# Design review: a nanobody against a bacterial URO-D domain-containing protein

Target, URO-D domain-containing protein: MSWDVSLYKFTRRYSNIQEIPGVEQPYPPGPLSEVQTAVSDVFPGTNWNAPVWGIYDSEFGSIEFNVGKDDLVPSLALHVRASNAIVGGILRLCERLGCQAIDISDSSFLDQCEHPAAGLERWREYRDQVIERLGANCFKLFCFESLYALGIESRQ

Starting binder, a nanobody: QVQLVESGGGLVQAGGSLRLSCTASGRTFNILKMAWFRQAPGKEREFLATVAWGNGSTYYMDSVKGRFTISRDKGKNTVYLQMDSLKPEDTAVYYCTAEDVGPYLYTYWGQGTQVTVSS

Here is the predicted structure of the unmutated complex.
Amino acid sequence: MSWDVSLYKFTRRYSNIQEIPGVEQPYPPGPLSEVQTAVSDVFPGTNWNAPVWGIYDSEFGSIEFNVGKDDLVPSLALHVRASNAIVGGILRLCERLGCQAIDISDSSFLDQCEHPAAGLERWREYRDQVIERLGANCFKLFCFESLYALGIESRQ
Amino acid sequence: QVQLVESGGGLVQAGGSLRLSCTASGRTFNILKMAWFRQAPGKEREFLATVAWGNGSTYYMDSVKGRFTISRDKGKNTVYLQMDSLKPEDTAVYYCTAEDVGPYLYTYWGQGTQVTVSS
């Protein structure tokens, strides 16, 4: 489970999702190497060993960047498990690439929100509540698979 | 492959009401928004209303504002159009659309359902 964000290089800047016309065809943000460079400049140390996706790990948490298999990247999908501190980096990446970022959970543009981190905060609250509930359930039921599905590994 | 199937069209008297439904089937898991369009004979396709999938925010064209209500059921991958106070000029084929949050942001179109409003 992650906070999911999609980046598109739209043909113009939109104020809300409803404004996007049905005929909208976003531009590619760029060639794979240029996109990887832009991501690594904003998120230093991102690991690109797999060509499809990059993995950023830091003291603030993690981001998985899915850039697809095409030589010309059509868009970026971000899977975020991090503190609010990384949201500024996502917005800087958008400026670098000429993209707008969509919070998938609420269909909103991050650059159009007073609180761009609101969806990330809701995700962390949900995660923390689930961890607490699963911990209690696991004491009673030994529910290892649920903790693994959340990306939380308990040592056994 | 995503398929959109509209239903609920038919013949109705002026002043009456209809509720259209459109269900996305296939492997569409990340809908960005859904929308309704219509096309009367000899006219170009007309956008009517849209709903953002995540938060349910809506937008309506002035021609239908106050008469039509778009809504969605995320659990059923279904969008609705409640059409009230229907007029003969609302006679058209009604289409639903869905934008998929994928690499290329594709828009999918339904086959259409006929709405006929008699005087």

The target is a bacterial uroporphyrinogen decarboxylase (URO-D) domain-containing protein, possibly only one domain of it. Every structure and every binding effect described here was computed, and nothing was measured. Residues are numbered sequentially along each chain shown, not by an antibody scheme.

## The site

The starting nanobody was modelled on a mixed surface of the target. One part was a short helix, I17 and Q18, running into a loop at I20 and G22. Next to it lay the strand residues I102 and S107, with I104 and D106 between them. Beyond these was a greasy patch of Y8, F10 and P26, then a more polar corner formed by D70, P74 and S75.

The binder's first two loops covered the helix and the strand edge. L32 packed on I17 and I102, K33 reached the backbone of I20, and N55 held D106. The third loop covered the rest, with L105 in the greasy patch and P103 and Y104 at the polar corner. Each trial below was made on the incumbent, meaning the best design so far.

## Trial 1: G102N + Y104H

Both mutations fell in the binder's third loop. G102 gave a backbone hydrogen bond to Y8, while Y104 hydrogen-bonded to D70 and packed on P74. Binding of this binder to the target, given G102N + Y104H, was predicted to drop sharply, and the starting design remained the incumbent. The model found no dependable placement for the new binder, so there were no new contacts to read. Asparagine's added bulk at a glycine may have been part of the problem, but the two changes cannot be separated.

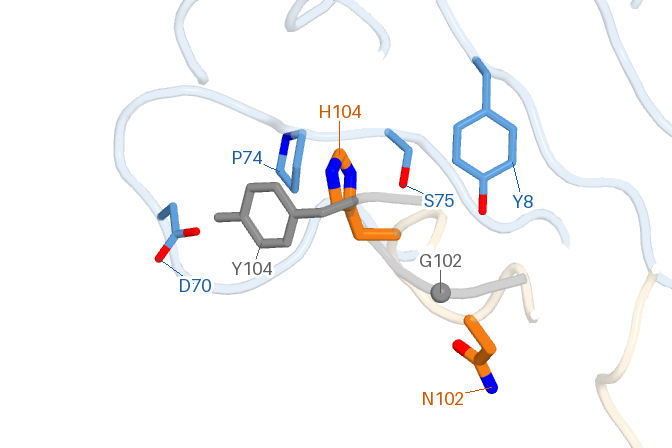
The G102N + Y104H mutations near target residues Y8, D70, P74 and S75, with the old side chains in gray, the new ones in orange and the target's residues in blue. The close-ups each come from a single predicted structure, whose polar contacts are dashed; the text goes by what most predictions agree on, which may be fewer bonds.

## Trial 2: P103R + Y104I

P103 packed on P74 and gave a backbone hydrogen bond to S75. Beside it, Y104 held D70 and lay against P74. Here P103R + Y104I was examined. Binding to the target was predicted to be diminished by it, and the incumbent stood. R103 kept both of P103's contacts and added a salt bridge to D70, but I104 only grazed Y8 and P74. Isoleucine cannot hydrogen-bond through its side chain, so the lost tyrosine contact probably cost more than the new charge pair returned.

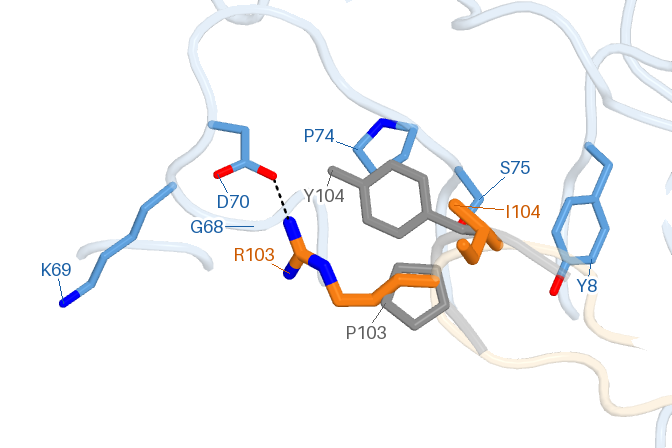
The P103R + Y104I mutations near target residues Y8, D70, P74 and S75.

## Trial 3: E99N + V101M

E99 had only light contact with I20, P21 and G22, while V101 packed on I104. In this binder, E99N + V101M was predicted to reduce binding by a wide margin, so the incumbent did not change. N99 kept just a faint touch on G22. M101 still packed on I104 and gained a backbone hydrogen bond to Y8, and S57 picked up a hydrogen bond to Q18. These contacts look no poorer than before, so they do not explain the size of the fall.

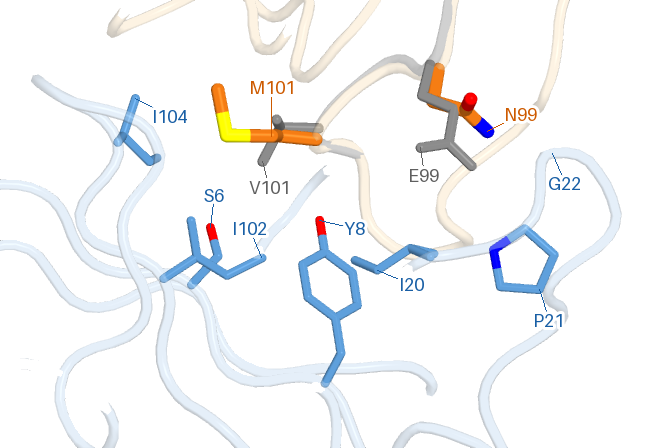
The E99N + V101M mutations near target residues Y8, I20, P21, G22 and I104.

## Trial 4: N55T + P103G

N55, in the second loop, was tied to D106 by a backbone-to-backbone hydrogen bond and by a second one from its side chain to D106's backbone. P103 packed on P74 and bonded to S75 through its own backbone. Status of N55T + P103G: predicted affinity greatly diminished versus the incumbent, which was kept. No reliable pose emerged. Glycine has no side chain to cover P74, which may have contributed, though N55T could equally be responsible.

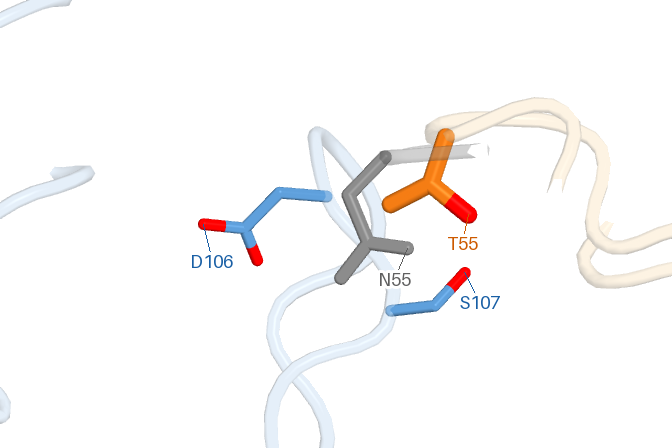
The N55T mutation near target residues D106 and S107.

## Trial 5: G54W + G102R

Both glycines worked through their backbones, G54 bonding to S107 and G102 to Y8. Following G54W + G102R, this binder was predicted to bind the target much more weakly, and the incumbent stayed in place. The binder also settled in a different pose. W54 packed on I17 and Q18, and R102 kept the backbone hydrogen bond to Y8. Two large side chains in place of two glycines probably could not be housed in the original arrangement.

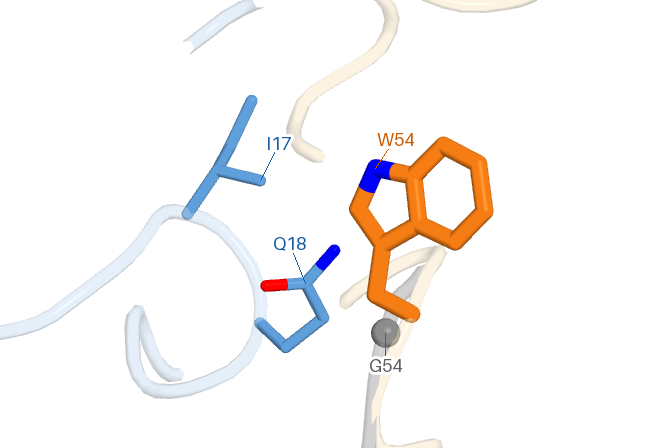
The G54W mutation near target residues I17 and Q18, with the old binder laid onto the new pose.

## Trial 6: Y59L + D100H

Y59 packed on Q18 from the edge of the second loop. D100, in the third, had no steady contact with the target. With Y59L + D100H applied, binding to the target was presumably enhanced, and this design became the incumbent. L59 still packed on Q18, and H100 again touched nothing steadily. N55 gained a hydrogen bond to the backbone of S107, while S57's backbone bond to Q18 and P103's packing on P74 were lost. That mixed exchange does not account for the gain, and the credit stays with the pair.

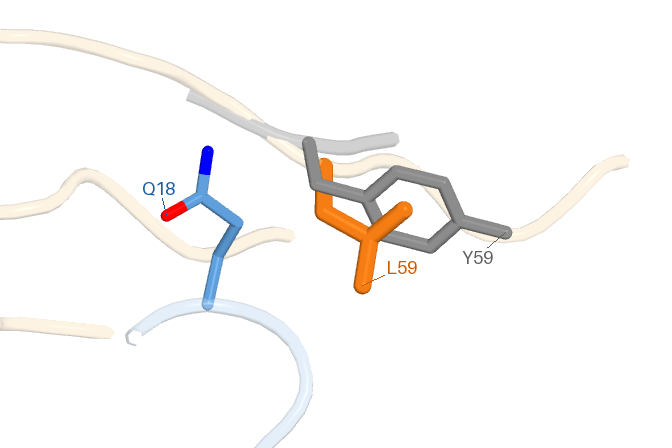
The Y59L mutation near target residue Q18.

## Trial 7: L32I + L105M

L32 packed on I17, I102 and S107 and gave S107 a backbone hydrogen bond. L105 filled the patch formed by Y8, F10 and P26. Binding of this binder to the target, given L32I + L105M, was predicted to stay about level, so the incumbent was retained. I32 kept everything but the packing on S107, and M105 kept all of L105's contacts. All these side chains are apolar and of similar size, which probably explains the small effect.

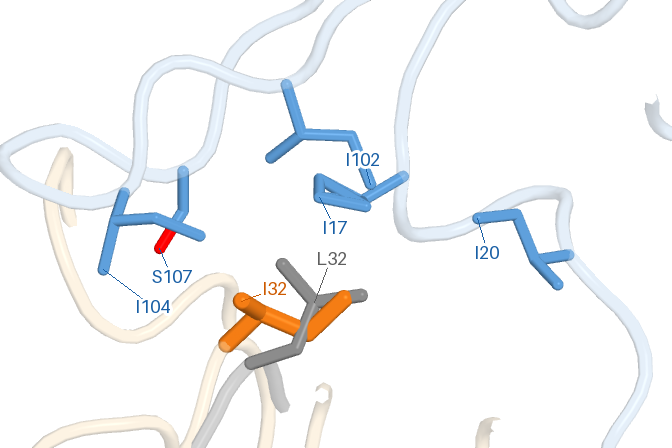
The L32I mutation near target residues I17, I102 and S107.

## Trial 8: L32F + T107K

L32 had the same contacts with I17, I102 and S107, and T107 only brushed G22. Here L32F + T107K was examined. Binding to the target was predicted to be diminished by it, and the incumbent held. F32 kept the backbone bond to S107 but packed only on I17, and K107 did no more than T107 had. K33 lost a hydrogen bond to the backbone of I17, and N55 lost its bond to the backbone of S107. The larger phenylalanine ring may have fitted less well here, although T107K was changed too.

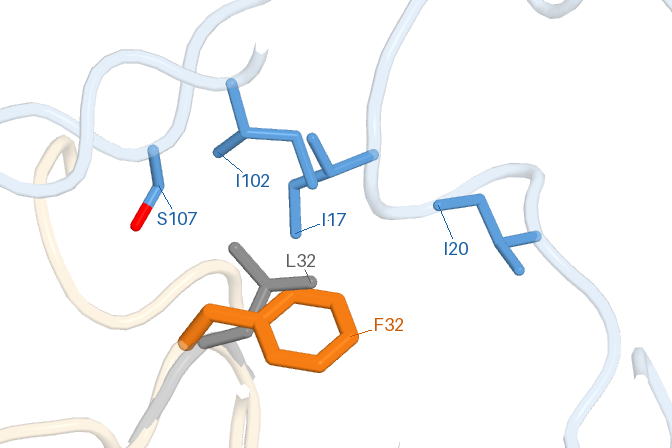
The L32F mutation near target residues I17, I102 and S107.

## Trial 9: A52Q + Y104P

A52 lay lightly against I17, Q18 and S107, and Y104 packed on P74. In this binder, A52Q + Y104P was predicted to reduce binding severely, leaving the incumbent unchanged. The model offered no trustworthy pose. Proline removes the tyrosine's aromatic ring and its hydroxyl, a likely loss at P74 and D70, but the longer glutamine at position 52 may also have done harm.

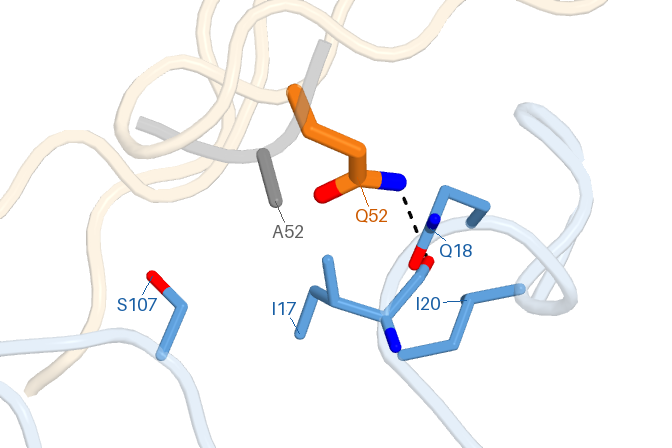
The A52Q mutation near target residues I17, Q18 and S107.

## Trial 10: N30G + E99R

Neither old residue did much: N30 touched I104 lightly, and E99 did the same at I20. Status of N30G + E99R: predicted affinity improved over the incumbent, and the design was carried forward. G30 still made only light contact with I104. R99 hydrogen-bonded to the backbones of P21, G22 and E24 and packed on G22. Arginine is long and rich in hydrogen-bonding groups, so it probably supplied much of the new contact, though N30G was never tested apart from it.

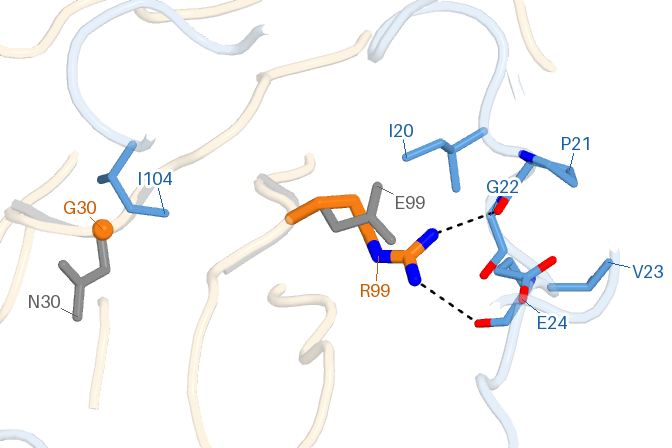
The N30G + E99R mutations near target residues I20, P21, G22, E24 and I104.

## Trial 11: T50N + G54R

T50 packed on Q18, and G54 gave its backbone hydrogen bond to S107. Following T50N + G54R, this binder was predicted to bind the target about as strongly as before, and the incumbent was kept. N50 added a hydrogen bond to the backbone of Q18. R54 kept the bond to S107, packed along S105, D106 and S107, and formed a salt bridge with E153. N55 lost its backbone-to-backbone bond with D106. Charged groups give up water when they pair, which may be why the richer contacts brought no predicted gain.

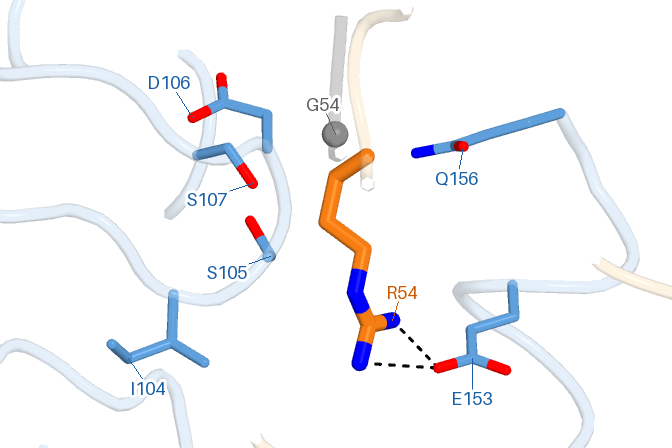
The G54R mutation near target residues S105, D106, S107 and E153.

## Trial 12: W53Y + T58Q

W53 touched S107 lightly, and T58 did the same at Q18. With W53Y + T58Q applied, binding to the target was presumably maintained, with no real change, and the incumbent stayed. Y53 and Q58 made the same light contacts, though N55 again lost its backbone-to-backbone bond with D106. One aromatic replaced another and one uncharged polar residue replaced another, both where contact was slight, so a small effect is unsurprising.

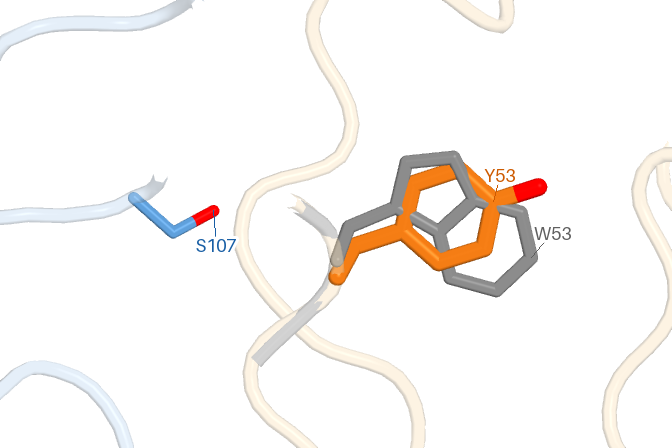
The W53Y mutation near target residue S107.

## Trial 13: G54S + R99L

G54 bonded to S107 through its backbone, and R99 held the backbones of P21, G22 and E24. Binding of this binder to the target, given G54S + R99L, was predicted to drop, and the incumbent was not replaced. S54 packed on D106 and hydrogen-bonded to its backbone and to S107. L99 packed on I20 alone, and N55 lost bonds to D106 and S107. Leucine's side chain cannot form hydrogen bonds, so losing R99's set is a likely part of the cost.

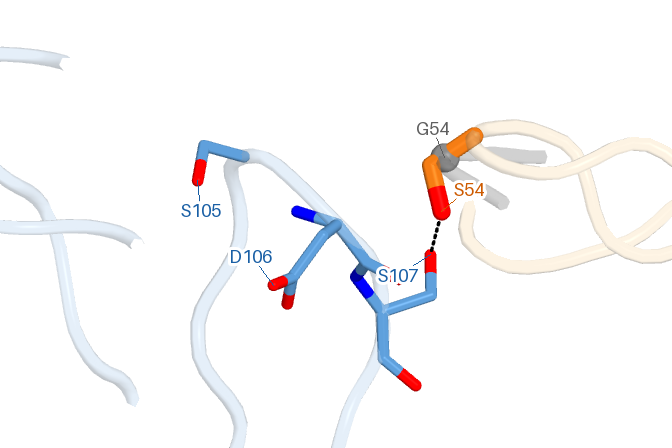
The G54S mutation near target residues S105, D106 and S107.

## Trial 14: V101A + Y106T

V101 packed on I104, while Y106 had no steady contact with the target. Here V101A + Y106T was examined. Binding to the target was predicted to be enhanced by it, and the design became the incumbent. A101 gave a backbone hydrogen bond to Y8, T106 still touched nothing steadily, and F29 now packed on D4. R99 let go of G22, and G102 lost a backbone bond to S75. M101 had formed the same bond to Y8 in a design predicted to be much weaker, so that bond alone does not explain the gain.

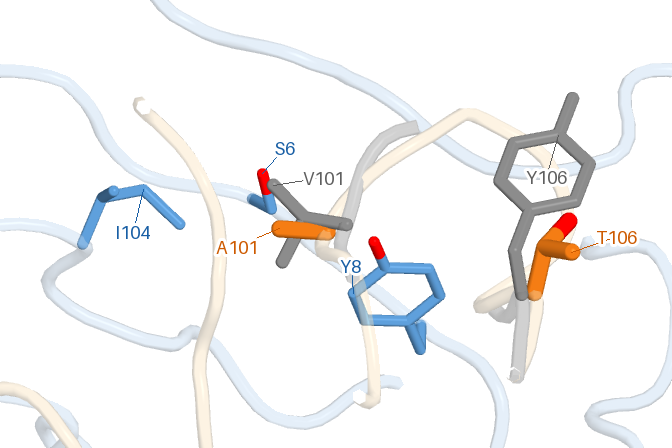
The V101A + Y106T mutations near target residues S6, Y8 and I104.

## Trial 15: L32F + T50R

L32 now packed on I102 and kept its backbone bond to S107, and T50 packed on Q18. In this binder, L32F + T50R was predicted to reduce binding heavily, so the incumbent remained. F32 packed on both I17 and I102 and kept the bond to S107. R50 hydrogen-bonded to Q18, including its backbone. The contacts look fuller than before and do not explain the fall; strain from two larger side chains is one possibility.

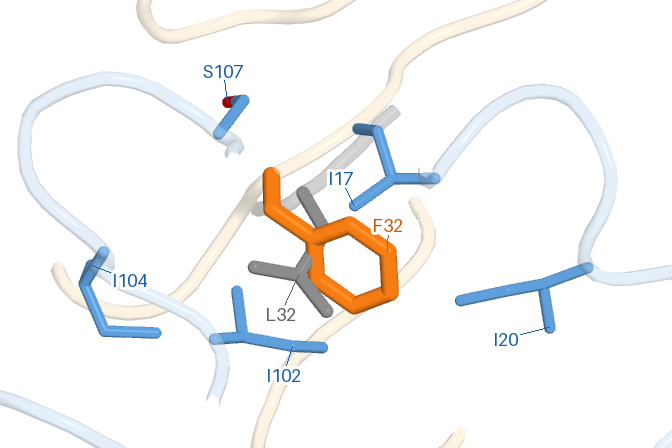
The L32F mutation near target residues I17, I102 and S107.

## Trial 16: A101Y + G102F

A101 and G102 each gave a backbone hydrogen bond to Y8. Status of A101Y + G102F: predicted affinity far below that of the incumbent, which was kept. Y101 retained its bond and packed on I104, but F102 had no steady contact. Next to it, P103 lost both its packing on P74 and its bond to S75, and N55 lost its side-chain bond to D106's backbone. The added bulk probably pushed the loop out of place, though the pair does not show which residue did so.

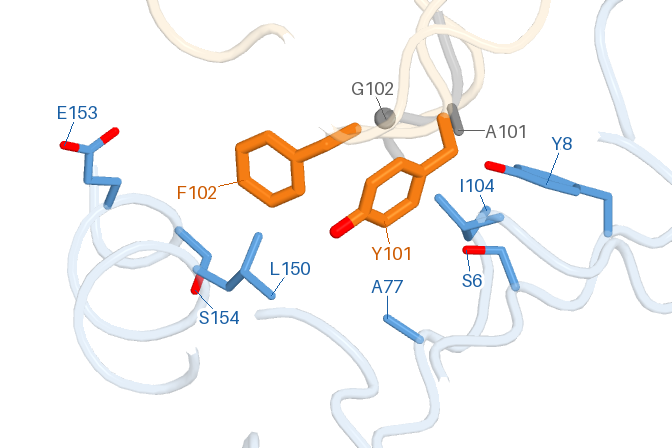
The A101Y + G102F mutations near target residues Y8, I104 and E153.

## Trial 17: K33R + P103V

K33 hydrogen-bonded to the backbones of I17 and I20 and packed on I17. P103 packed on P74 and gave its backbone bond to S75. Following K33R + P103V, this binder was predicted to bind the target more weakly, and the incumbent stood. R33 kept K33's contacts and added the backbone of Q18, and V103 matched P103. The losses came elsewhere: N55's side-chain bond to D106, A101's bond to Y8 and L105's packing on F10. Arginine's bulkier head group may have disturbed the fit, but that is uncertain.

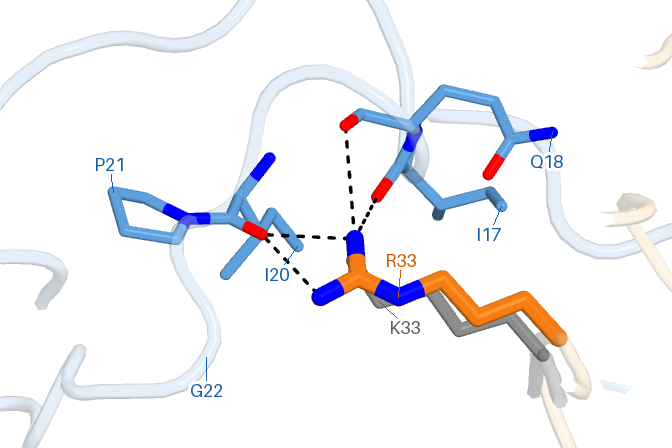
The K33R mutation near target residues I17, Q18 and I20.

## Trial 18: Y104F + L105S

Y104 hydrogen-bonded to D70 and packed on P74, and L105 packed on Y8, F10 and P26. With Y104F + L105S applied, binding to the target was presumably much reduced, and the incumbent was unchanged. F104 kept P74 but lost D70, while S105 kept only P26. Phenylalanine lacks tyrosine's hydroxyl, and serine is too small and polar to replace leucine in a greasy patch. Either loss could matter, and they were not separated.

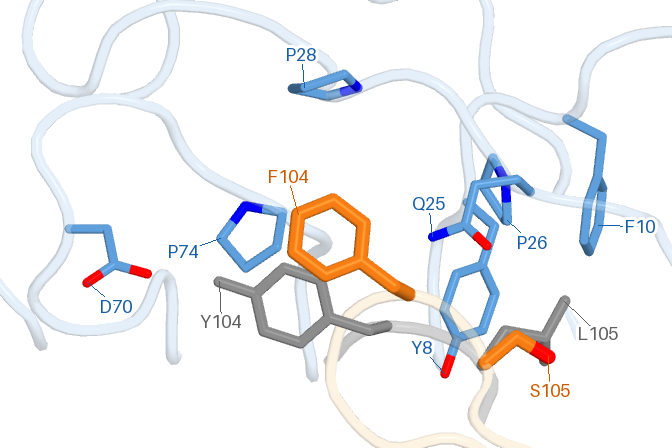
The Y104F + L105S mutations near target residues Y8, F10, P26, D70 and P74.

## The overall best design

The best design was the one from V101A + Y106T, which also carried Y59L, D100H, N30G and E99R. Its binding was predicted to be far stronger than the starting binder's.

Final binder: QVQLVESGGGLVQAGGSLRLSCTASGRTFGILKMAWFRQAPGKEREFLATVAWGNGSTLYMDSVKGRFTISRDKGKNTVYLQMDSLKPEDTAVYYCTARHAGPYLTTYWGQGTQVTVSS

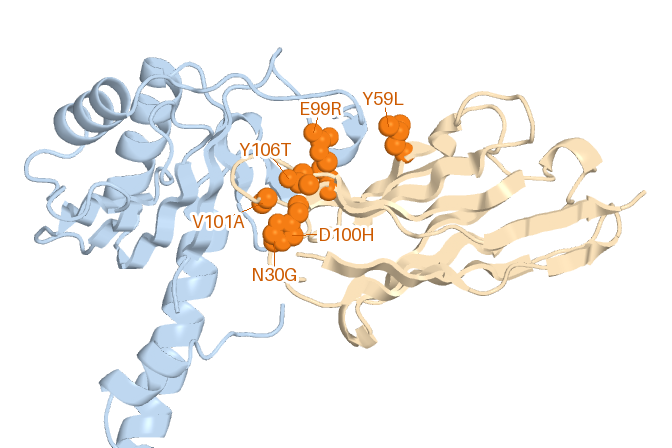
The whole final complex, with the target in pale blue, the binder in pale orange and the side chains that differ from the start as orange spheres.

## What this target wants from a binder

Mutations were always made in pairs, so these lessons are what the predictions favor, not proven effects of single residues.

The third loop carried much of the interface. Position 105 favored a sizeable apolar side chain against Y8, F10 and P26: methionine was tolerated, while serine came with a large loss. Position 104 favored tyrosine, which can pack on P74 and hydrogen-bond to D70. Histidine, isoleucine, proline and phenylalanine all appeared in weaker designs. Proline at 103 is the safe choice, although valine and arginine kept its contacts and the partner mutations may share the blame.

Glycine is favored at 102, since asparagine, arginine and phenylalanine all came with large losses. Position 101 seemed to prefer a small residue: alanine came with a gain, methionine and tyrosine with large losses. At 99, a long side chain able to hydrogen-bond to the backbones of P21 and E24 looked best. Arginine came with a gain, asparagine and leucine with losses.

In the first two loops, leucine or isoleucine suited position 32 beside I17 and I102, whereas phenylalanine appeared only in weaker designs. Lysine at 33 and asparagine at 55 are worth keeping for their hold on the helix and on D106, though each was changed only once. Position 50 accepted asparagine but not, it seems, arginine. Position 54 is best left as glycine: arginine there only held level, and serine and tryptophan came with losses. Leucine at 59 was compatible with a gain.

The main things to avoid are bulk at 101 and 102, loss of the greasy contact at 105, and trust in contacts alone. Several designs gained hydrogen bonds or a salt bridge and were still predicted to bind no better, or worse.